# Tuning an antibody against a biotin attachment protein

The surface this antibody covers is built mostly from strands and their connecting loops, with a short helical stretch at one edge. It is rich in charge, with glutamates and aspartates lying among arginines, a lysine and some exposed hydrophobic side chains. It belongs to a biotin attachment protein from Alphaproteobacteria, possibly a single domain of the full protein.

The target sequence: MDIRIAEDFWAGRMLPEGIVERWIAEHGSQVEAGAPVAEVRIEDSLHEIIAPVSGRLVAYVAKNDIVEPGSVIGQIA

The starting antibody Fv: VH: QVQLQQSGAELVRPGTSVKVSCKASGYTFTSHYMQWIKQRPGQGLEWIGVIDPSDGDTDYNANFKGKATLTADKSSSIVYMQLSSLTSDDSAVYFCAREGYGLSRVLEYWGQGTTLTVSS VL: DVVMTQTPLSLPVSLGDQASISCSSSQSVLSSNGFNYLHWYLQKPGQSPKLLIYKASNRASGVPDRFSGSGSGTYFTLKISRVEAEDLGVYFCSQAHFKAITFGGGTKLEIK

Folding the sequences together gives this model.
Amino acid sequence: MDIRIAEDFWAGRMLPEGIVERWIAEHGSQVEAGAPVAEVRIEDSLHEIIAPVSGRLVAYVAKNDIVEPGSVIGQIA
Amino acid sequence: QVQLQQSGAELVRPGTSVKVSCKASGYTFTSHYMQWIKQRPGQGLEWIGVIDPSDGDTDYNANFKGKATLTADKSSSIVYMQLSSLTSDDSAVYFCAREGYGLSRVLEYWGQGTTLTVSS
Amino acid sequence: DVVMTQTPLSLPVSLGDQASISCSSSQSVLSSNGFNYLHWYLQKPGQSPKLLIYKASNRASGVPDRFSGSGSGTYFTLKISRVEAEDLGVYFCSQAHFKAITFGGGTKLEIK
Repeated sequence: MDIRIAEDFWAGRMLPEGIVERWIAEHGSQVEAGAPVAEVRIEDSLHEIIAPVSGRLVAYVAKNDIVEPGSVIGQIA
Repeated sequence: QVQLQQSGAELVRPGTSVKVSCKASGYTFTSHYMQWIKQRPGQGLEWIGVIDPSDGDTDYNANFKGKATLTADKSSSIVYMQLSSLTSDDSAVYFCAREGYGLSRVLEYWGQGTTLTVSS
Repeated sequence: DVVMTQTPLSLPVSLGDQASISCSSSQSVLSSNGFNYLHWYLQKPGQSPKLLIYKASNRASGVPDRFSGSGSGTYFTLKISRVEAEDLGVYFCSQAHFKAITFGGGTKLEIK
């Protein structure tokens, strides 16, 4: 199950860029559906990315990587 | 148990610099960001900045850029805040605060505070 | 920066009273994920602030159930159902939806 950044976090924004602020959950750890796993900064606001299902987190991106609407930043295996 | 032990009170003259320490224990030092908060007597709380102790990455309130510098020493589990070019407006209590587990930017654990007095 | 406005600035009470503190923000702190990034802290005299409520309505560990938080978007309320002596001090709201964390000016809960 992919961890996808919802496009509506950019609603009303001028630029389509975001920055991975951090991972809240560690790569390889067990996460629960509904728990925050990452934080993305878009302009001056911070957005927690929520696990869509329970499982083991596989991170594809690192802190300070640039992301866009619809980016897949990891998966739940 | 999580503990944040800050260095003692400082009495300094204007134009000098001071370095406040925050020693962390009871958790993995590099796994949580450390925030710094200013409180002037009888006034509210003001965010200074944040440091990621794992890589030294920092971010600052615009009002404190050039005033505050945050560093971390992983070997001792200490975060430092240096304040430069001190004026009477810098007289305050300064807190380090760590975020809660899985609670981004929720300040669950606070140091005891360090009182800084800048006196001419 | 997001301005956080608390009312009242001072709230005198008798022990056992209900107390209500309001906090408004100049911008919404509600994320598209459905969470409000609004937190409450209590600072007792001579102490560091302590977390009471996170994400608008969740009590921190060890916080009695007489404390409750509510609200969404730009307007939030902290309620204490029966004030006890250990509840006295200054209450701060804080937002963490935006990069620069900002705090309300505080509400002093005190005995009348």

Every structure and outcome here is a computer prediction, with no assay behind it. Heavy-chain residues carry the prefix H:, light-chain residues carry L:, and target residues have none. Numbering runs sequentially along each chain and follows no antibody scheme. Each design is made from, and compared with, the best so far, called the incumbent.

## The light chain along Asp44 to Glu48

What does L:His97 to Glu, in CDR-L3, do to predicted affinity? It lowers it sharply. The histidine rests against Ser45 and hydrogen-bonds to the backbone of Leu46, including a main-chain pairing. The mutant has no reliable docked structure, so its contacts cannot be read. Losing the ring's contacts may be more than this version of the loop can absorb.

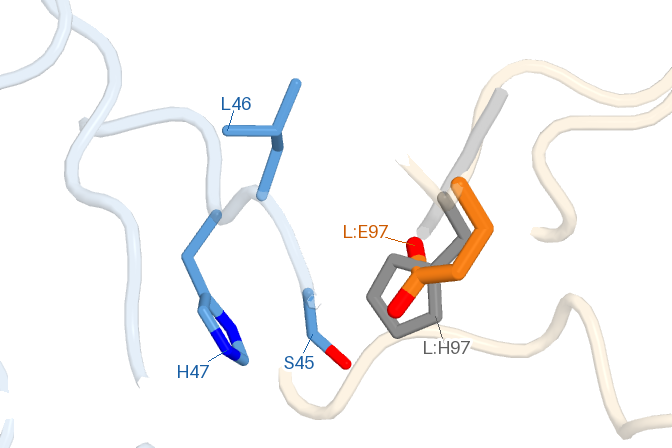
L:His97 to Glu beside Ser45, Leu46 and His47, with the old side chain in gray, the new one in orange and target residues in blue. In every panel, a dashed line is a polar contact in that particular model; a bond that most other predictions lack is treated as absent in the text.

Is L:Phe98 to Thr, next door, favourable or unfavourable for modelled binding? Strongly unfavourable. The phenylalanine lies across Asp44 and Ser45, and with threonine the complex becomes uncertain. A short, branched side chain probably lacks the reach to cover those residues.

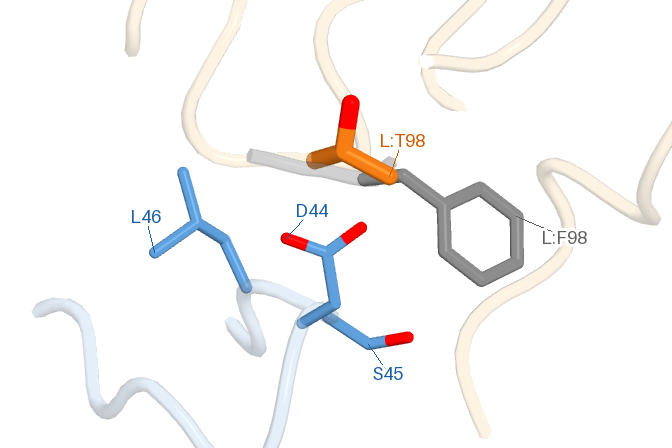
L:Phe98 to Thr near Asp44, Ser45 and Leu46.

Is L:Asn33 to Gln, in CDR-L1, a gain, a loss or a wash? A predicted loss. The asparagine hydrogen-bonds to the backbone of Glu48, while the glutamine version cannot be placed with confidence. Both carry an amide, which suggests that length matters: an extra methylene could push the group past a backbone partner that has little freedom to follow.

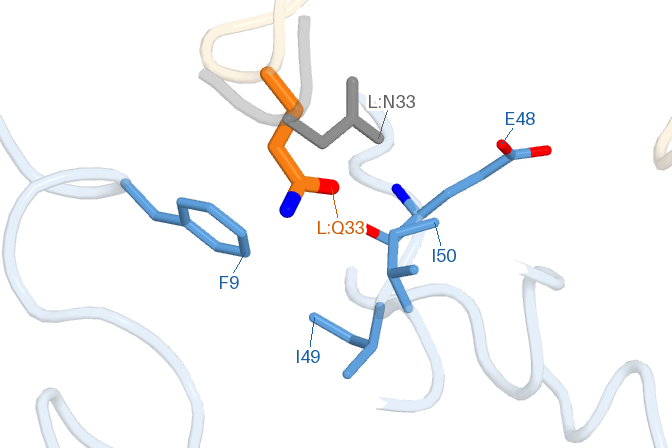
L:Asn33 to Gln with Phe9, Glu48, Ile49 and Ile50.

## Around Arg22, Lys63 and Glu48

Do H:Tyr33 to Asp in CDR-H1 and H:Ser104 to Met in CDR-H3 leave the target held more firmly in the model? No, far less firmly. In the incumbent, the tyrosine leans on Arg22 and the serine hydrogen-bonds to Arg22 and Glu39. No dependable pose emerges once the ring and the hydroxyl are gone, and either mutation could be responsible.

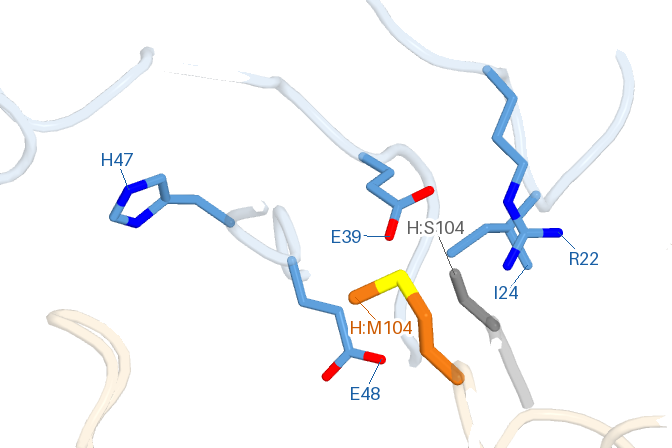
H:Ser104 to Met among Arg22, Ile24, Glu39 and Glu48.

Should H:Asp57 to Leu in CDR-H2, together with L:Tyr37 to Trp in CDR-L1, be filed as stronger, weaker or unchanged? As a much weaker predicted binder. The aspartate forms a salt bridge with Lys63, and the tyrosine both touches and hydrogen-bonds to Glu48. Leucine has no charge, and tryptophan is bulkier and lacks the hydroxyl. The docking is unresolved, and the blame cannot be divided.

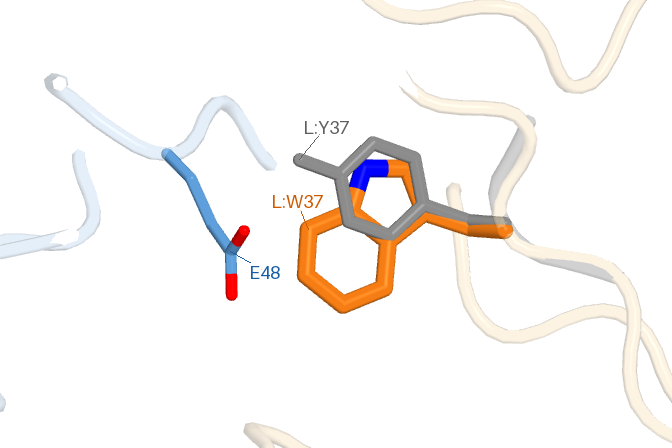
L:Tyr37 to Trp near Glu48, with the variant laid onto the earlier design's pose.

Does combining H:Glu99 to Asp in CDR-H3 with L:His97 to Tyr help or hurt? It hurts predicted binding badly. The glutamate makes a salt bridge with Arg22, which a shorter acid might struggle to reach. Tyrosine puts a larger ring where histidine meets Ser45 and Leu46. Without a trustworthy structure, both remain only possible causes.

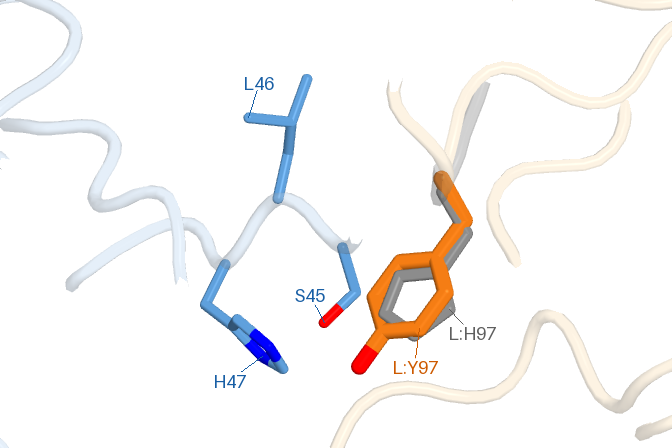
L:His97 to Tyr beside Ser45, Leu46 and His47, with the variant laid onto the earlier design's pose.

How does computed affinity respond to H:Ser104 to Gly plus L:Phe98 to His? It falls steeply. Glycine removes the hydroxyl that serves Arg22 and Glu39, and histidine offers Asp44 and Ser45 a smaller, more polar ring. The model finds no convincing arrangement, and the two effects cannot be separated.

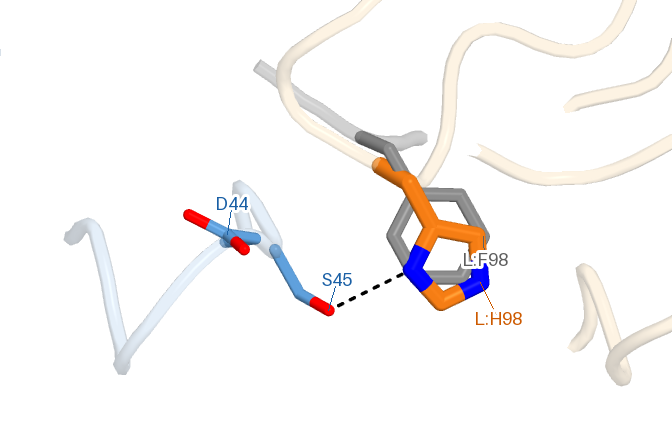
L:Phe98 to His next to Asp44 and Ser45.

Taken alone, is H:Ser104 to Asp favourable or unfavourable? Very unfavourable, by prediction. Serine's hydroxyl can both donate and accept hydrogen bonds, which suits a spot between basic Arg22 and acidic Glu39. Aspartate might attract the first but would be expected to repel the second. That is an inference, as the mutant's placement is unreliable.

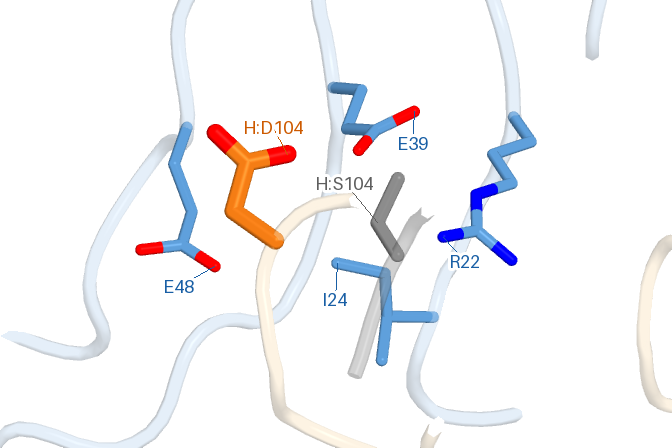
H:Ser104 to Asp with Arg22, Ile24, Glu39 and Glu48.

Is H:Asp57 to Leu, now paired with L:Phe35 to Met in CDR-L1, a gain, a loss or a wash? A loss, the model says. The design gives up the aspartate's salt bridge to Lys63 and swaps the flat ring against Ile50 for a flexible chain. It yields no settled complex, and the leucine's own cost remains unknown.

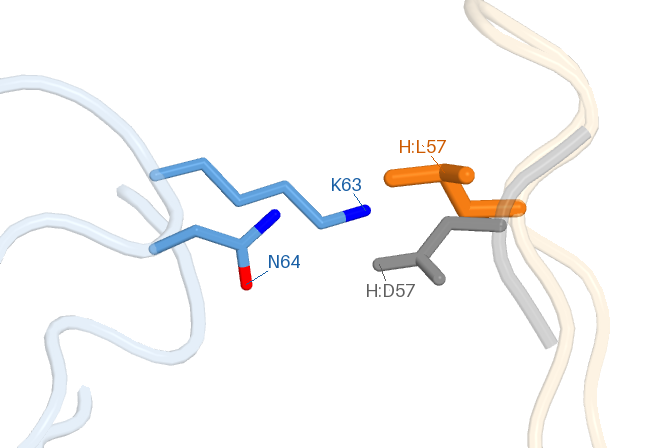
H:Asp57 to Leu near Lys63 and Asn64.

Is the target predicted to be bound more firmly with L:Tyr37 to Val? No, less firmly. Tyrosine supplies Glu48 with a ring to lie against and a hydroxyl to bond with. Valine is too short to do the first easily and cannot do the second, a likely reason why this design has no clear pose.

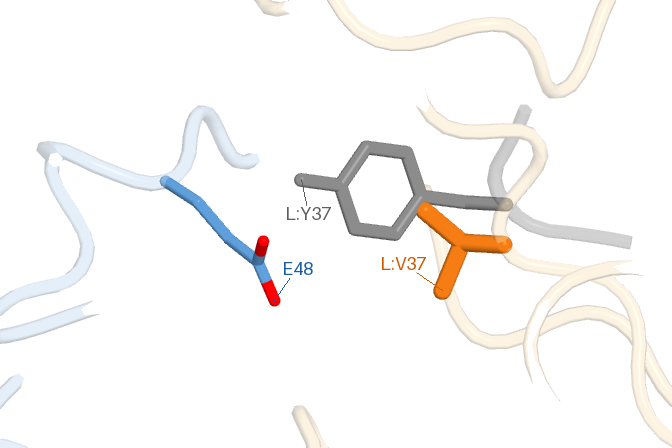
L:Tyr37 to Val beside Glu48.

## CDR-L3 and the edge near Phe9

Where does L:Ser32 to Pro in CDR-L1, combined with L:Phe98 to Lys, belong: stronger, weaker or unchanged? Among the stronger predicted binders, and it becomes the incumbent. Serine touched Phe9, whereas proline touches Asp8 as well and may stiffen the loop. Lysine stays against Asp44, as phenylalanine did, but also forms a salt bridge with it and a hydrogen bond to Ser45. A long, positive side chain plausibly suits that acidic spot, though neither mutation is tested alone.

Nearby, L:Tyr37 picks up a bond to the Glu48 backbone, and L:Lys99 gains contact with Leu46 while losing its main-chain bond to Asp44.

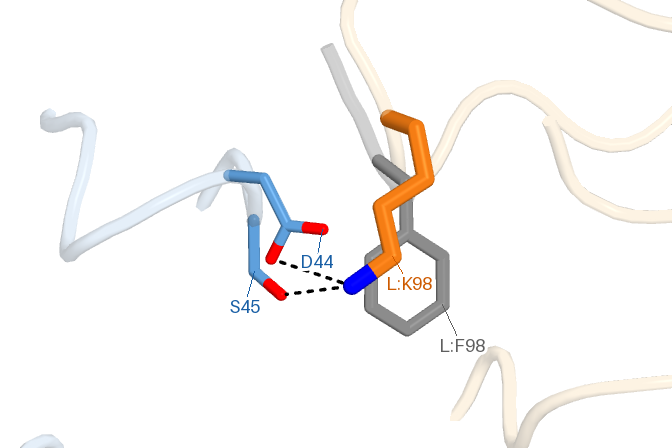
L:Phe98 to Lys with Asp44 and Ser45.

On this new background, do L:Pro32 to Leu and L:His97 to Arg help or hurt? They hurt considerably in the prediction. Leucine replaces the compact ring against Asp8 and Phe9. Arginine takes over the position facing Ser45 and Leu46, making a run of positive residues with L:Lys98 and L:Lys99. Shape or charge could be at fault, but there is no credible complex to inspect.

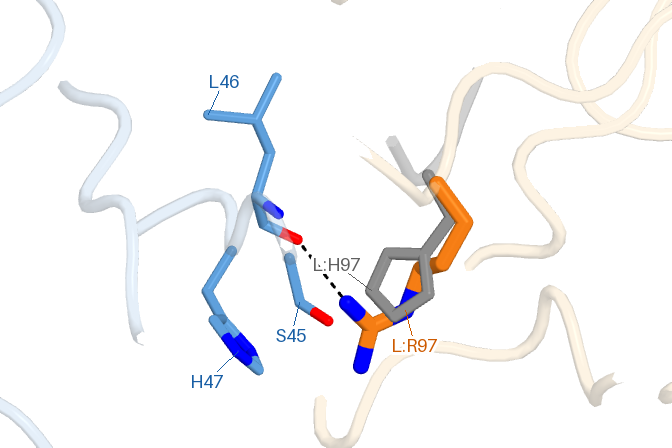
L:His97 to Arg near Ser45, Leu46 and His47.

What does L:His97 to Glu do to predicted affinity with L:Pro32 and L:Lys98 in place? It lowers it. This time the contacts are readable: glutamate keeps the main-chain pairing with Leu46 but loses the histidine's other bond to that backbone and its contact with Ser45. Elsewhere, H:Tyr33 gains a hydrogen bond to Glu21, H:Arg105 loses a salt bridge to it, and L:Lys98 comes close to the like-charged Arg13. The glutamate seems to offer nothing in return for what it removes.

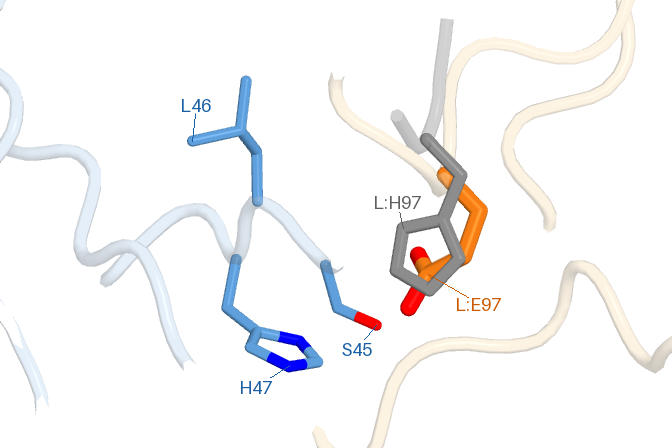
L:His97 to Glu alongside Ser45, Leu46 and His47.

Is L:Lys99 to Ile, further along CDR-L3, favourable or unfavourable for computed binding? Favourable, and it joins the incumbent. The lysine makes a salt bridge with Glu21 but also presses against Arg41, another positive charge. Isoleucine fits against Arg41, Asp44 and Leu46, and the main-chain bond to Asp44 returns. H:Tyr33 gains hydrogen bonds to Glu21, while H:Ser104 loses its bonds to Arg22 and Glu39. Removing the repulsion while keeping a nonpolar surface against Leu46 appears to be worth more than the salt bridge.

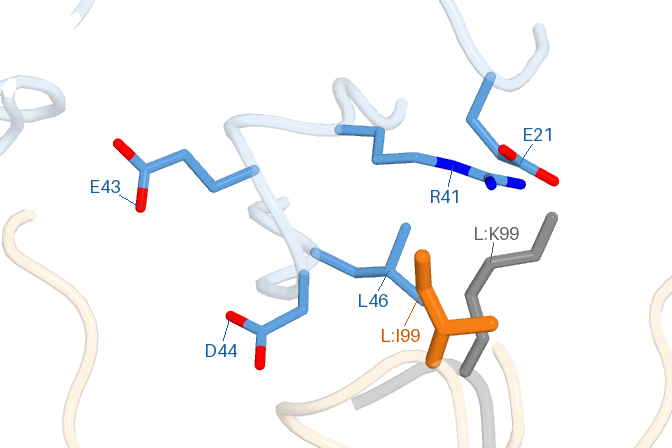
L:Lys99 to Ile among Glu21, Arg41, Asp44 and Leu46.

## Over Leu46 and Ile50

Gain, loss or wash for H:Arg105 to Tyr, in CDR-H3? A modelled loss. Both side chains rest on Leu46. H:Ser104 even recovers its bonds to Arg22 and Glu39, although L:Tyr37 loses its bond to the Glu48 backbone. The contacts do not readily explain the result.

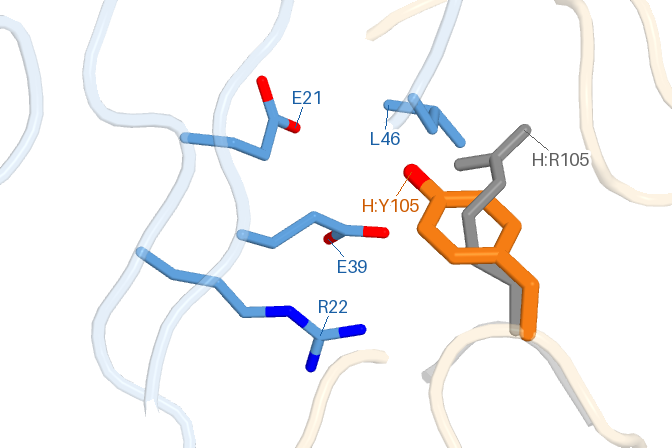
H:Arg105 to Tyr with Glu21, Arg22, Glu39 and Leu46.

Does L:Phe35 to Lys give a firmer predicted hold than the incumbent has? No, a far looser one. The phenylalanine covers Ile50, a natural pairing of hydrophobic side chains. With lysine the docking becomes doubtful, probably because a flexible, charged chain is a poor substitute for that ring.

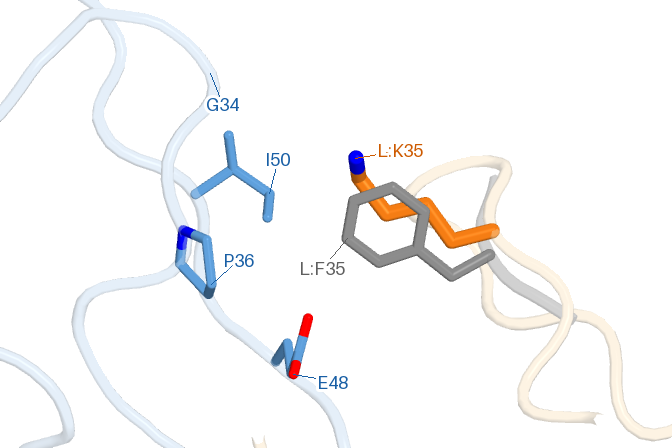
L:Phe35 to Lys near Gly34, Pro36, Glu48 and Ile50.

With L:Ile99 present, is L:His97 to Glu stronger, weaker or unchanged? It is a stronger binder in the model, and the mutation is carried forward. In this incumbent the histidine bonds to the Leu46 backbone but no longer lies against Ser45. Glutamate keeps the main-chain pairing and adds a hydrogen bond to Ser45. H:Ser104 regains Arg22 and Glu39, and L:Asn33 trades contact with Phe9 for Ile50, while bonds from L:Ser31 to His47 and from L:Tyr37 to the Glu48 backbone disappear.

Only L:Lys99 to Ile separates this design from the previous attempt at the same mutation. That neighbour may reposition the loop so that glutamate can reach Ser45.

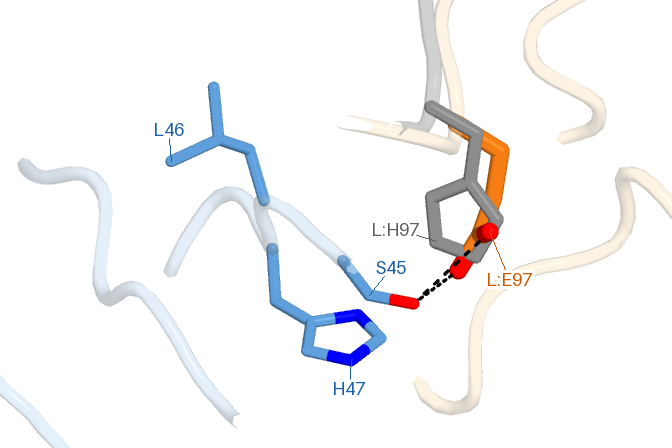
L:His97 to Glu facing Ser45, Leu46 and His47.

Does L:Asn33 to Tyr help or hurt? It hurts predicted binding a great deal. Tyrosine keeps the contact with Ile50 and reaches Phe9, but gives up the asparagine's hydrogen bond to the Glu48 backbone. L:Tyr37 also switches from the side chain of Glu48 to its backbone. As with glutamine, the likely lesson is that a larger residue cannot reproduce the short amide's fit.

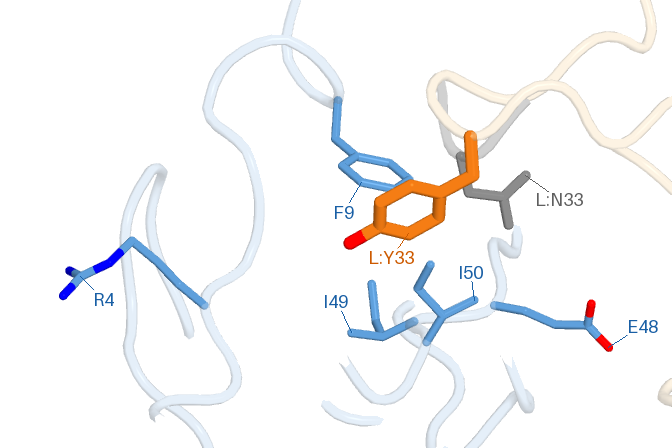
L:Asn33 to Tyr among Phe9, Glu48, Ile49 and Ile50.

## What the target wants

The best design carries L:Ser32 to Pro, L:His97 to Glu, L:Phe98 to Lys and L:Lys99 to Ile, with the heavy chain unchanged. It is predicted to bind far better than the starting antibody, and its interface is modelled with confidence.

Its sequence: VH: QVQLQQSGAELVRPGTSVKVSCKASGYTFTSHYMQWIKQRPGQGLEWIGVIDPSDGDTDYNANFKGKATLTADKSSSIVYMQLSSLTSDDSAVYFCAREGYGLSRVLEYWGQGTTLTVSS VL: DVVMTQTPLSLPVSLGDQASISCSSSQSVLSPNGFNYLHWYLQKPGQSPKLLIYKASNRASGVPDRFSGSGSGTYFTLKISRVEAEDLGVYFCSQAEKIAITFGGGTKLEIK

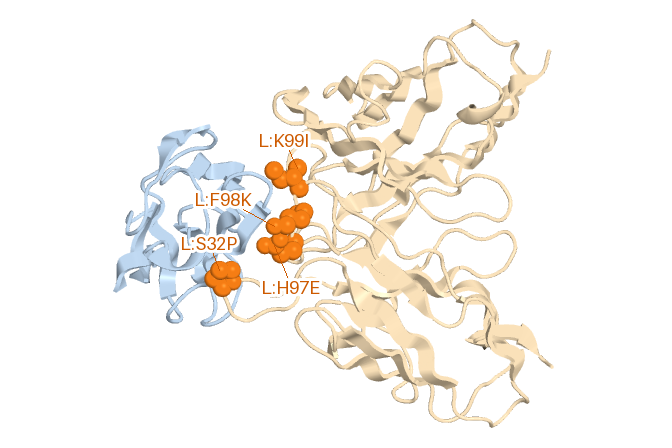
The whole final complex, with the target in pale blue, the binder in pale orange and the side chains that differ from the start as orange spheres.

The predictions favor a CDR-L3 that pairs its main chain with Asp44 and Leu46 and matches the local charges. That means lysine at L:98 for Asp44, and a hydrophobic isoleucine at L:99 beside Arg41 and Leu46. Glutamate at L:97 is favored only once that isoleucine is present, so a rejected mutation can deserve another look after its neighbours change.

Around Glu48 and Ile50, they favor a short amide at L:33, a phenyl ring at L:35 and tyrosine at L:37, with L:Lys55 supplying a salt bridge to Glu48. Proline at L:32 fits against Asp8 and Phe9, though its credit is shared with L:Lys98.

On the heavy chain, they favor a small hydroxyl at H:104 between Arg22 and Glu39, and arginine over tyrosine at H:105. The best design also keeps H:Tyr33 and H:Glu99 at Arg22, and H:Asp52, H:Asp55 and H:Asp57 around Lys63, although none of these is tested by a single mutation.

The things to avoid, on these predictions, are a positive charge at L:99 next to Arg41, an acid at H:104 next to Glu39, a lysine over Ile50, extra bulk at L:33, and short side chains at L:37 or L:98.